Researcher: The target is the cytochrome b5 heme-binding domain-containing protein from the Fusarium sambucinum species complex.

Target sequence: MDHVDSHLAHQASQENVSFFTPLNLVLICAVLYTTYALMRSSPPPSLPRDTPSTVFRTYNPHTLLPFNGEEGRPVYLAVRGRVFDVSPGRNFYGPGGPYSNFAGRDASRGLACGSFDEDMLTKDLDAPLDKLEGLDEEQMDALRGWEERFLEKYNVVGKLVSMQDYEAQKA

Starting minibinder: MLEELLELVRIVRESKTLSRRTKRILLRIIMVIFMIMKEEIKRNGSESETTKEIIKEIEKEMMELHFEVD

Modelled complex:
Amino acid sequence: MDHVDSHLAHQASQENVSFFTPLNLVLICAVLYTTYALMRSSPPPSLPRDTPSTVFRTYNPHTLLPFNGEEGRPVYLAVRGRVFDVSPGRNFYGPGGPYSNFAGRDASRGLACGSFDEDMLTKDLDAPLDKLEGLDEEQMDALRGWEERFLEKYNVVGKLVSMQDYEAQKA
Amino acid sequence: MLEELLELVRIVRESKTLSRRTKRILLRIIMVIFMIMKEEIKRNGSESETTKEIIKEIEKEMMELHFEVD
């Protein structure tokens, strides 16, 4: 029952003790030490890609989805109809990252609402793209600000259209 | 402990003395700690509405910091 009186547990929160076992504390310290060591490392090279300029393409929800960072593939996501190559941010958007829900998906509503839940995604890939109805001016301004940030940071690799519009273009 | 992680992200984001490179490194560490905590919370089944809101706040603050320093 009672290791509350140990010096690791004497701060007297059982919920905190259950999340911070001695092993977890060692891991946290190891991560902090690694941070110190990383702070001394050289900057990365200036150019993240060796390939020629990216060909601008038209994507649909089915052809965008595979660009989710799995098996070494690039990570793409869409913001306001533009498809961005966010592979330089793979730690955030790729597998295991906090924003991986948006990998290969339309991130527009999530960015506008400030939410990264799956509820922000259009689950039916054959449905029309999210028209972003129901968003107020503040949310739309936030989305436009995010789009500008993405434009400054990541390459645009194409545009996203619905399956219906994609098939119409093909015909 | 999630509240303390949220406060840490805010402190790093608002710091005027930490270099951009230092903030970038701290963000990556915070991200790792956050993902570990989320997994443990899910395994323990202790997701209150307050916990879910704090998780969303951390995600928002980390995204803002990401674009400020990466």

Modeller: Every structure and outcome here is computed, not measured.

Researcher: What does Lys56Arg/Glu59Gln do to the starting binder?

Modeller: Predicted affinity is higher, and this becomes the parent sequence. Both positions lie in binder helix 3. Arg56 keeps lysine's salt bridge to target Asp117 and adds packing against Ser115. Gln59 retains the contact with target Phe116 and the backbone hydrogen bond to Tyr99, while also packing against Tyr99 and hydrogen bonding to the Pro98 backbone. An amide can donate that bond where a carboxylate cannot, which may help, though the mutations are not tested separately. Binder Ile25 loses contact with target Leu38.

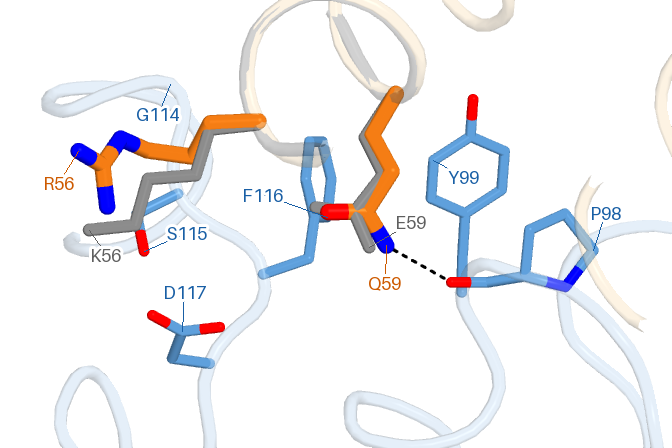
Lys56Arg/Glu59Gln near target Pro98, Tyr99 and Gly114 to Asp117, with the old binder overlaid on the new pose, old side chains gray, new ones orange and target residues blue. Each close-up shows one of several predicted models, with close polar atoms joined by dashes; some don't hold up in repeat predictions, and the text doesn't count them.

Researcher: How about Leu27Lys, in binder helix 2?

Modeller: It underperforms in silico, so leucine stays. Both side chains lie against target Phe92, but with lysine the binder shifts and its Met62 loses contact with target Pro98. A branched hydrocarbon probably suits that aromatic ring better than a flexible, charged chain.

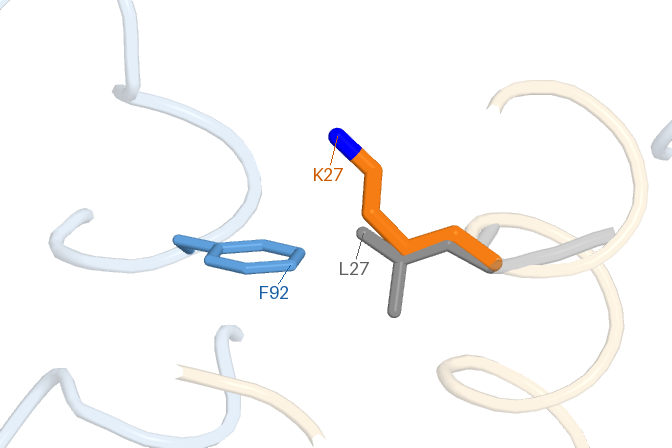
Leu27Lys beside target Phe92, with the old binder overlaid on the new pose.

Researcher: What happens with Leu27Gly/Arg56Tyr/Asp70Asn?

Modeller: Predicted affinity is lower, and the set is dropped. Gly27 has no side chain to reach target Phe92. Tyr56 gives up target Ser115 and the Asp117 salt bridge, and only grazes Cys113. At the binder's tail, Asn70 trades a backbone hydrogen bond to target Lys153 for contact with Phe92. The binder repositions, gaining some contacts but losing helix 2 packing around target Phe92, Gly97 and Pro98. No single mutation can be blamed.

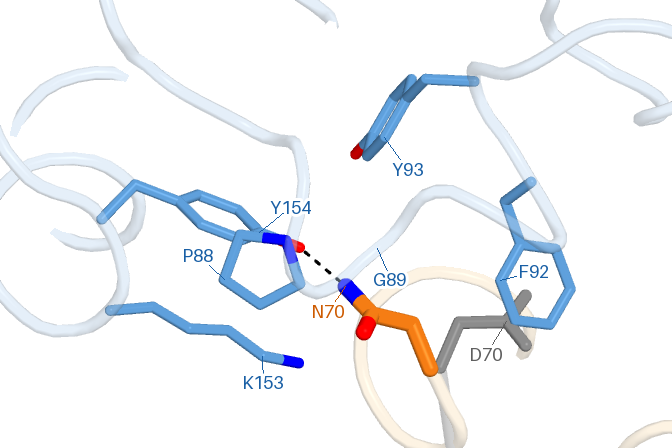
Asp70Asn near target Phe92, Tyr93, Lys153 and Tyr154, with the old binder overlaid on the new pose.

Researcher: And Ile29Asn/Arg56Lys/His66Pro?

Modeller: This underperforms by a wide margin in silico and is discarded. In the parent sequence, Ile29 brushes target Thr34, Arg56 engages target Ser115 and Asp117, and His66 rests against target Phe92 and Lys153 while hydrogen bonding to Tyr154. The variant cannot be placed reliably, so its contacts are unknown. Proline may disrupt helix 3, but the other mutations could contribute.

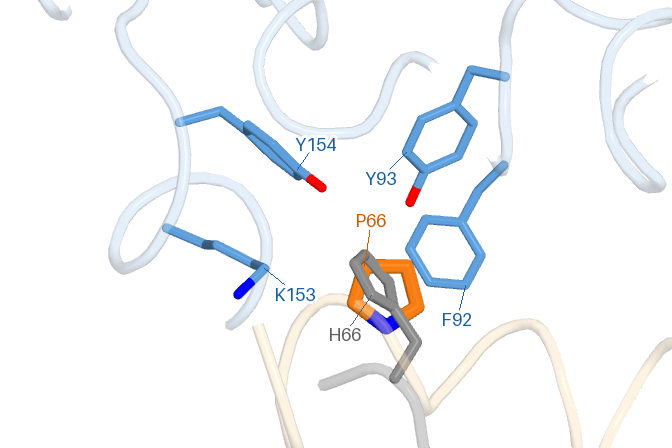
His66Pro near target Phe92, Tyr93, Lys153 and Tyr154, with the variant overlaid on the earlier design's pose.

Researcher: What does Lys60Leu do in helix 3?

Modeller: It raises predicted affinity and joins the parent sequence. Lysine only skims target Phe116, whereas leucine packs against it. Binder Arg56 also exchanges its salt bridge to target Asp117 for a hydrogen bond to the Gly114 backbone. The likely benefit is a nonpolar side chain covering the aromatic ring, and the salt bridge appears dispensable here.

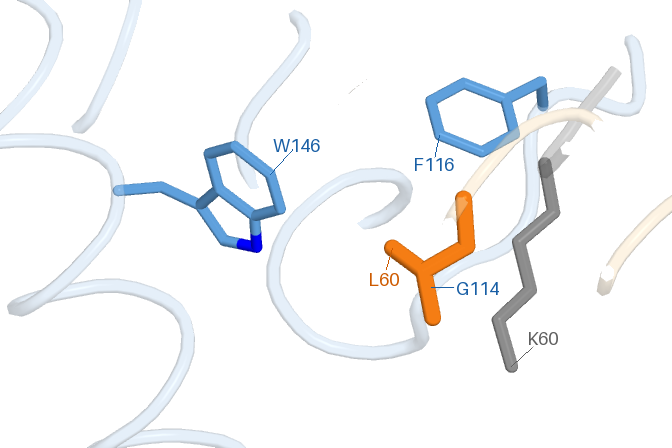
Lys60Leu with target Gly114, Phe116 and Trp146.

Researcher: How does Met63Ser/Phe67His fare?

Modeller: Predicted affinity is far lower, so neither is kept. In the parent sequence these helix 3 residues meet a broad aromatic surface. Met63 contacts target Tyr93, Tyr99, Phe116 and Trp146, while Phe67 contacts target Trp146, Arg149, Phe150, Lys153 and Tyr154. No dependable binding arrangement emerges for the variant. Smaller, more polar side chains presumably fill this surface poorly, though their separate costs are unknown.

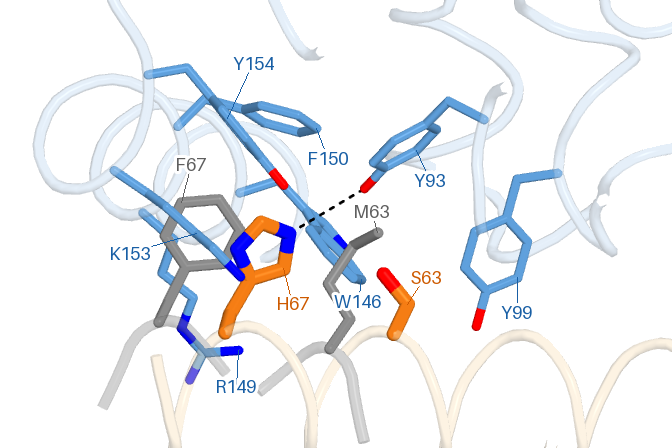
Met63Ser/Phe67His among target Tyr93, Tyr99, Trp146, Phe150 and Tyr154.

Researcher: What about His66Leu, in the same helix?

Modeller: It outperforms the parent sequence in silico and is carried forward. Histidine touches target Phe92 and hydrogen bonds to Tyr154. Leucine forgoes that bond and lies against both Phe92 and Tyr93, suggesting that nonpolar packing is worth more here. Binder Asp70 also replaces its backbone hydrogen bond to target Lys153 with packing and a salt bridge, which may contribute.

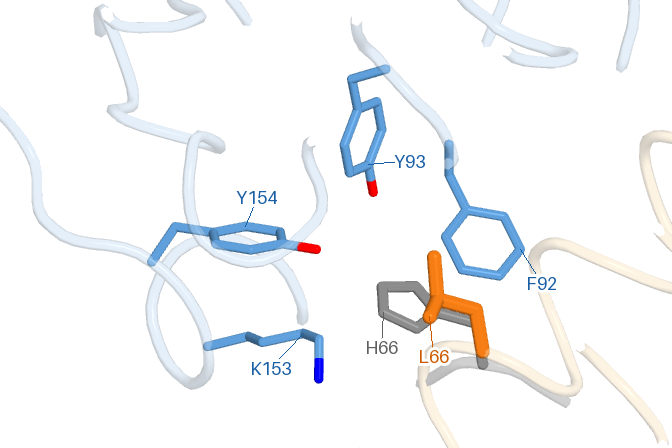
His66Leu beside target Phe92, Tyr93, Lys153 and Tyr154.

Researcher: What comes of Arg28Glu/Met31Arg/Ile41Val, all in helix 2?

Modeller: Predicted affinity is higher, and all three enter the parent sequence. Arg28 only brushes target Asn91 and Phe92, while Glu28 settles against Phe92. Arg31 preserves methionine's contacts with target Asn91, Phe92 and Pro98, plausibly through the hydrocarbon part of its side chain. Position 41 has no lasting target contact before or after. These modest changes do not clearly explain the gain or show which mutation supplies it.

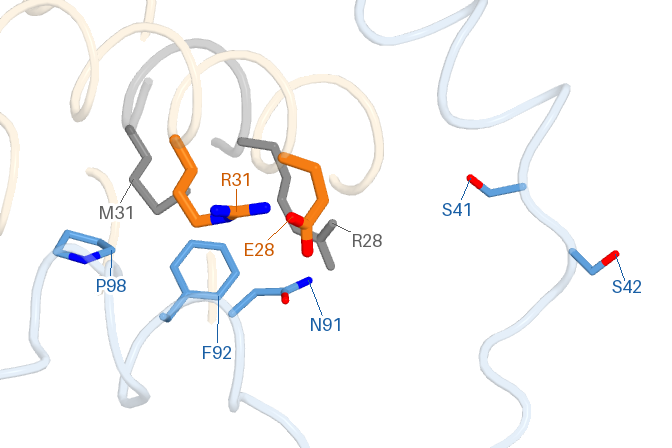
Arg28Glu/Met31Arg with target Ser41, Ser42, Asn91, Phe92 and Pro98.

Researcher: And Leu27Tyr/Leu60Met?

Modeller: The pair underperforms severely in silico, and both leucines stay. Binder Leu27 normally meets target Phe92, and Leu60 meets target Gly114 and Phe116. The variant's placement is too uncertain to assign new contacts. A bulky tyrosine or a more flexible methionine might fit poorly, but this trial cannot distinguish them.

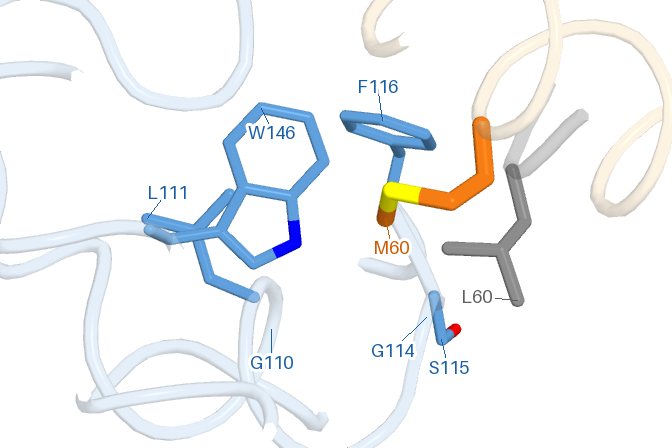
Leu60Met near target Leu111, Gly114, Phe116 and Trp146.

Researcher: How does Leu27Phe/Glu64Asp compare?

Modeller: Its predicted affinity is much lower, leaving the parent sequence unchanged. Phe27 still meets target Phe92, but neighbouring binder Glu28 no longer does. In helix 3, Asp64 keeps the salt bridge to target Arg149 but loses glutamate's packing against Trp146. Binder Asp70 gains a backbone hydrogen bond to target Lys153. Extra bulk at 27, shorter reach at 64, or both could account for the drop.

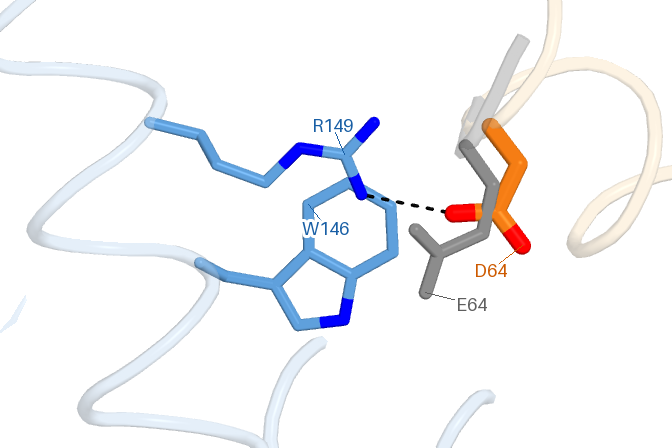
Glu64Asp beside target Trp146 and Arg149.

Researcher: What is the result for Met63Leu/Glu64Trp/Asp70Trp?

Modeller: It underperforms in silico and is not adopted. Leu63 keeps methionine's aromatic neighbours and backbone hydrogen bond but no longer reaches target Leu111. Trp64 lies against target Trp146 and Arg149 without the salt bridge. Trp70 makes a backbone hydrogen bond to target Lys153 in place of packing and a salt bridge. Lost reach and lost charge pairing are both plausible costs.

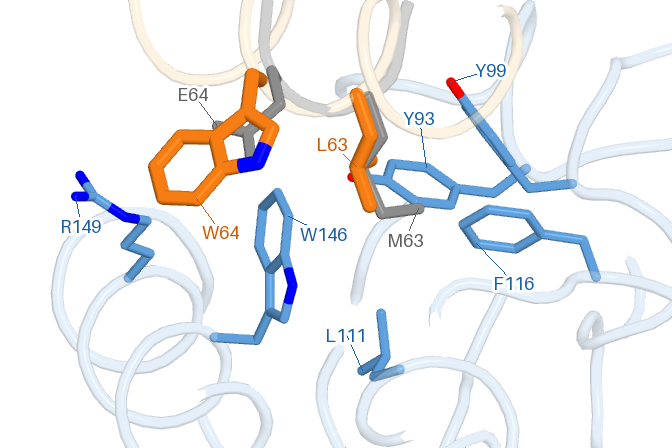
Met63Leu/Glu64Trp among target Tyr93, Tyr99, Leu111, Phe116, Trp146 and Arg149.

Researcher: What does Asp70Asn do by itself?

Modeller: It lowers predicted affinity, so aspartate remains. Asparagine is similar in size and still touches target Lys153, but cannot form the salt bridge. That points to a useful negative charge at the tail. New hydrogen bonds from binder Glu28 to target Asn91 and from binder Arg56 to the target Cys113 backbone apparently do not compensate.

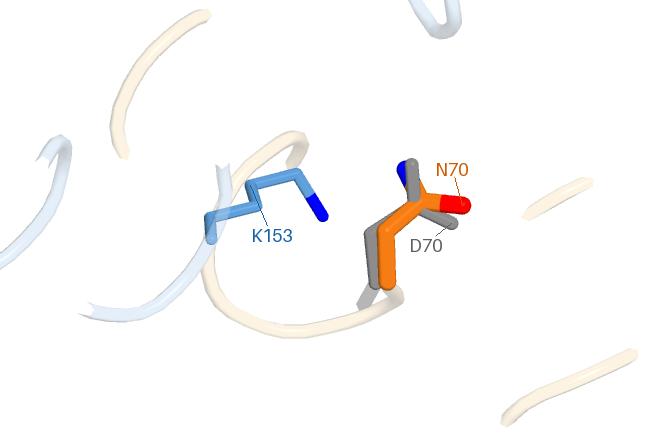
Asp70Asn beside target Lys153.

Researcher: How about Thr50Glu, in helix 3?

Modeller: Predicted affinity is about the same, and Thr50 is retained. Neither residue makes a persistent contact with the target, so the added charge seems to have no partner there.

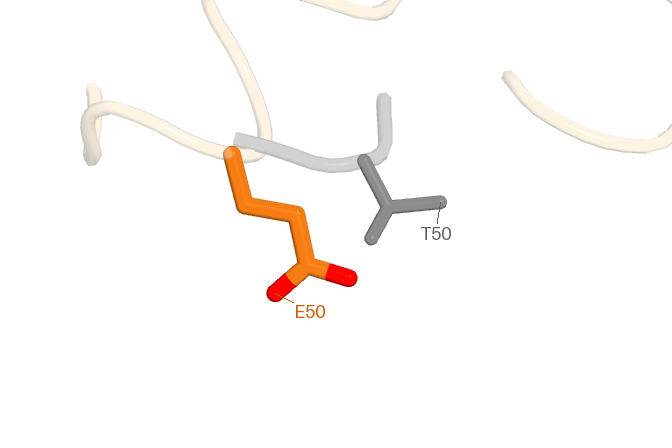
Thr50Glu, with no target residue near enough to draw.

Researcher: And Leu27Pro?

Modeller: This underperforms the parent sequence in silico and is set aside. Proline only grazes target Phe92, where leucine packs, and it may also strain helix 2. Binder Met1 gains contacts with the target's Leu23 and Leu27, and binder Glu28 hydrogen bonds to target Asn91, but these evidently fall short of offsetting the change.

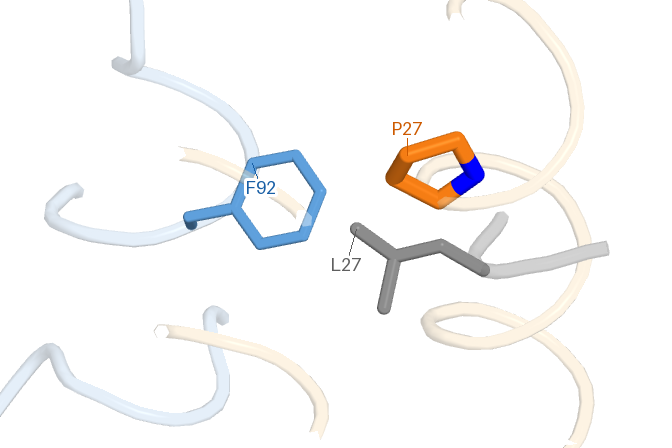
Leu27Pro beside target Phe92.

Researcher: What happens with Glu57Gln, in helix 3?

Modeller: It performs about equally in silico and is not carried forward. Neither side chain steadily engages the target. The hydrogen bond between binder Glu28 and target Asn91 appears again, without an evident benefit.

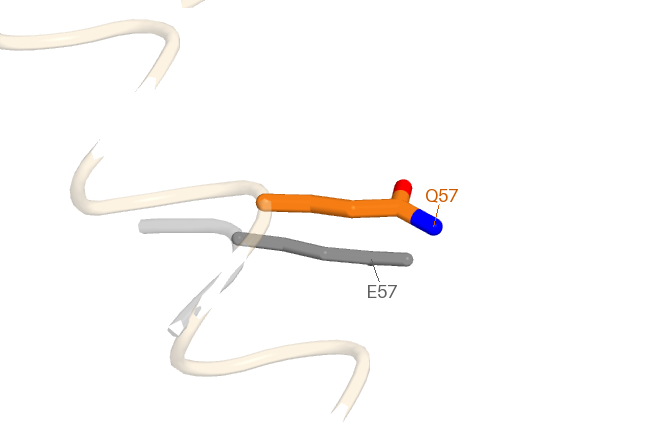
Glu57Gln, with no target residue close enough to show.

Researcher: What about Lys16Ser?

Modeller: Predicted affinity is essentially unchanged, so Lys16 stays. This binder loop position has no stable target contact with either residue, which probably explains its tolerance of a shorter, neutral side chain.

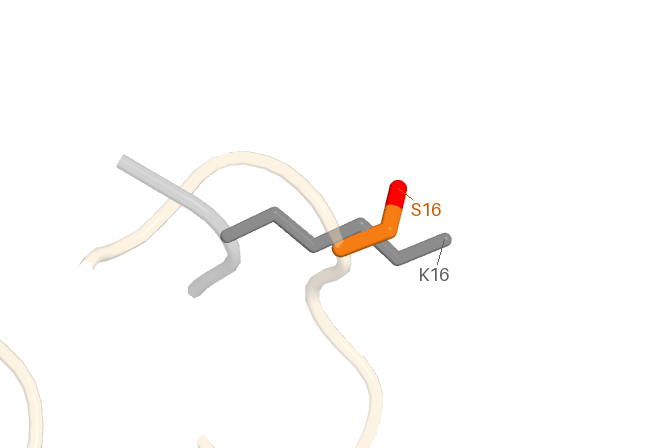
Lys16Ser, with no target residue within drawing range.

Researcher: How does Glu64His fare?

Modeller: It roughly matches the parent sequence in silico, and glutamate is kept. Histidine preserves the packing against target Trp146 and replaces the Arg149 salt bridge with a hydrogen bond. Negative charge therefore seems optional here when packing and a polar contact both survive.

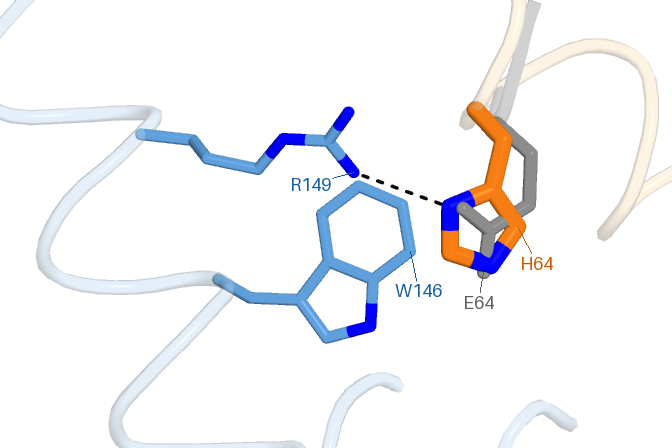
Glu64His with target Trp146 and Arg149.

Researcher: And Met35Leu, in helix 2?

Modeller: Predicted affinity is lower, so methionine stays. Met35 lies across Gly97 and Pro98 in a target loop, whereas leucine reaches only Pro98. Binder Leu60 also loses contact with target Gly114. The longer, unbranched methionine may follow the loop's surface more closely.

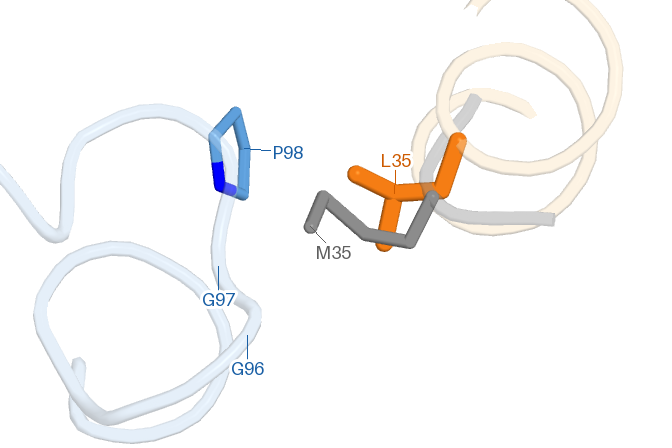
Met35Leu near target Gly96, Gly97 and Pro98.

Researcher: Which design is best overall?

Modeller: The one carrying Arg28Glu/Met31Arg/Ile41Val/Lys56Arg/Glu59Gln/Lys60Leu/His66Leu. Its predicted affinity is far higher than the starting binder's, and its interface is modelled with confidence.

Final sequence: MLEELLELVRIVRESKTLSRRTKRILLEIIRVIFMIMKEEVKRNGSESETTKEIIREIQLEMMELLFEVD

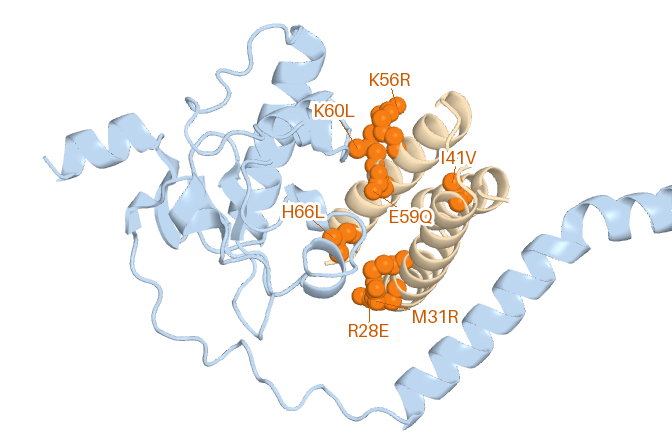
The whole final complex, with the target pale blue, the binder pale orange and side chains that differ from the start as orange spheres.

Researcher: What does this target want from a binder?

Modeller: The predictions favor a nonpolar face on helix 3 against the target's aromatic residues. Binder Met63 and Phe67 sit at its centre, flanked by Leu60 on target Phe116 and Leu66 on target Phe92 and Tyr93. On helix 2, they favor Leu27 against target Phe92 and the long Met35 across target Gly97 and Pro98. Binder Glu28 and Arg31 also meet this region, though their support comes only from a combined trial.

Polar contacts border that face. Binder Arg56 and Gln59, favored as a pair, hydrogen bond to the target backbone at Gly114 and Pro98. A negative charge at binder position 70 suits target Lys153, while position 64 accepts glutamate or histidine, each reaching both target Trp146 and Arg149. The mutations tried at binder positions 16, 50 and 57 make little difference.

The predictions argue against lysine or proline at binder position 27, leucine at 35 and asparagine at 70. With less certainty, because the mutations come in groups, they also discourage glycine or aromatic rings at 27, proline at 66, aspartate at 64, and smaller polar residues at 63 and 67.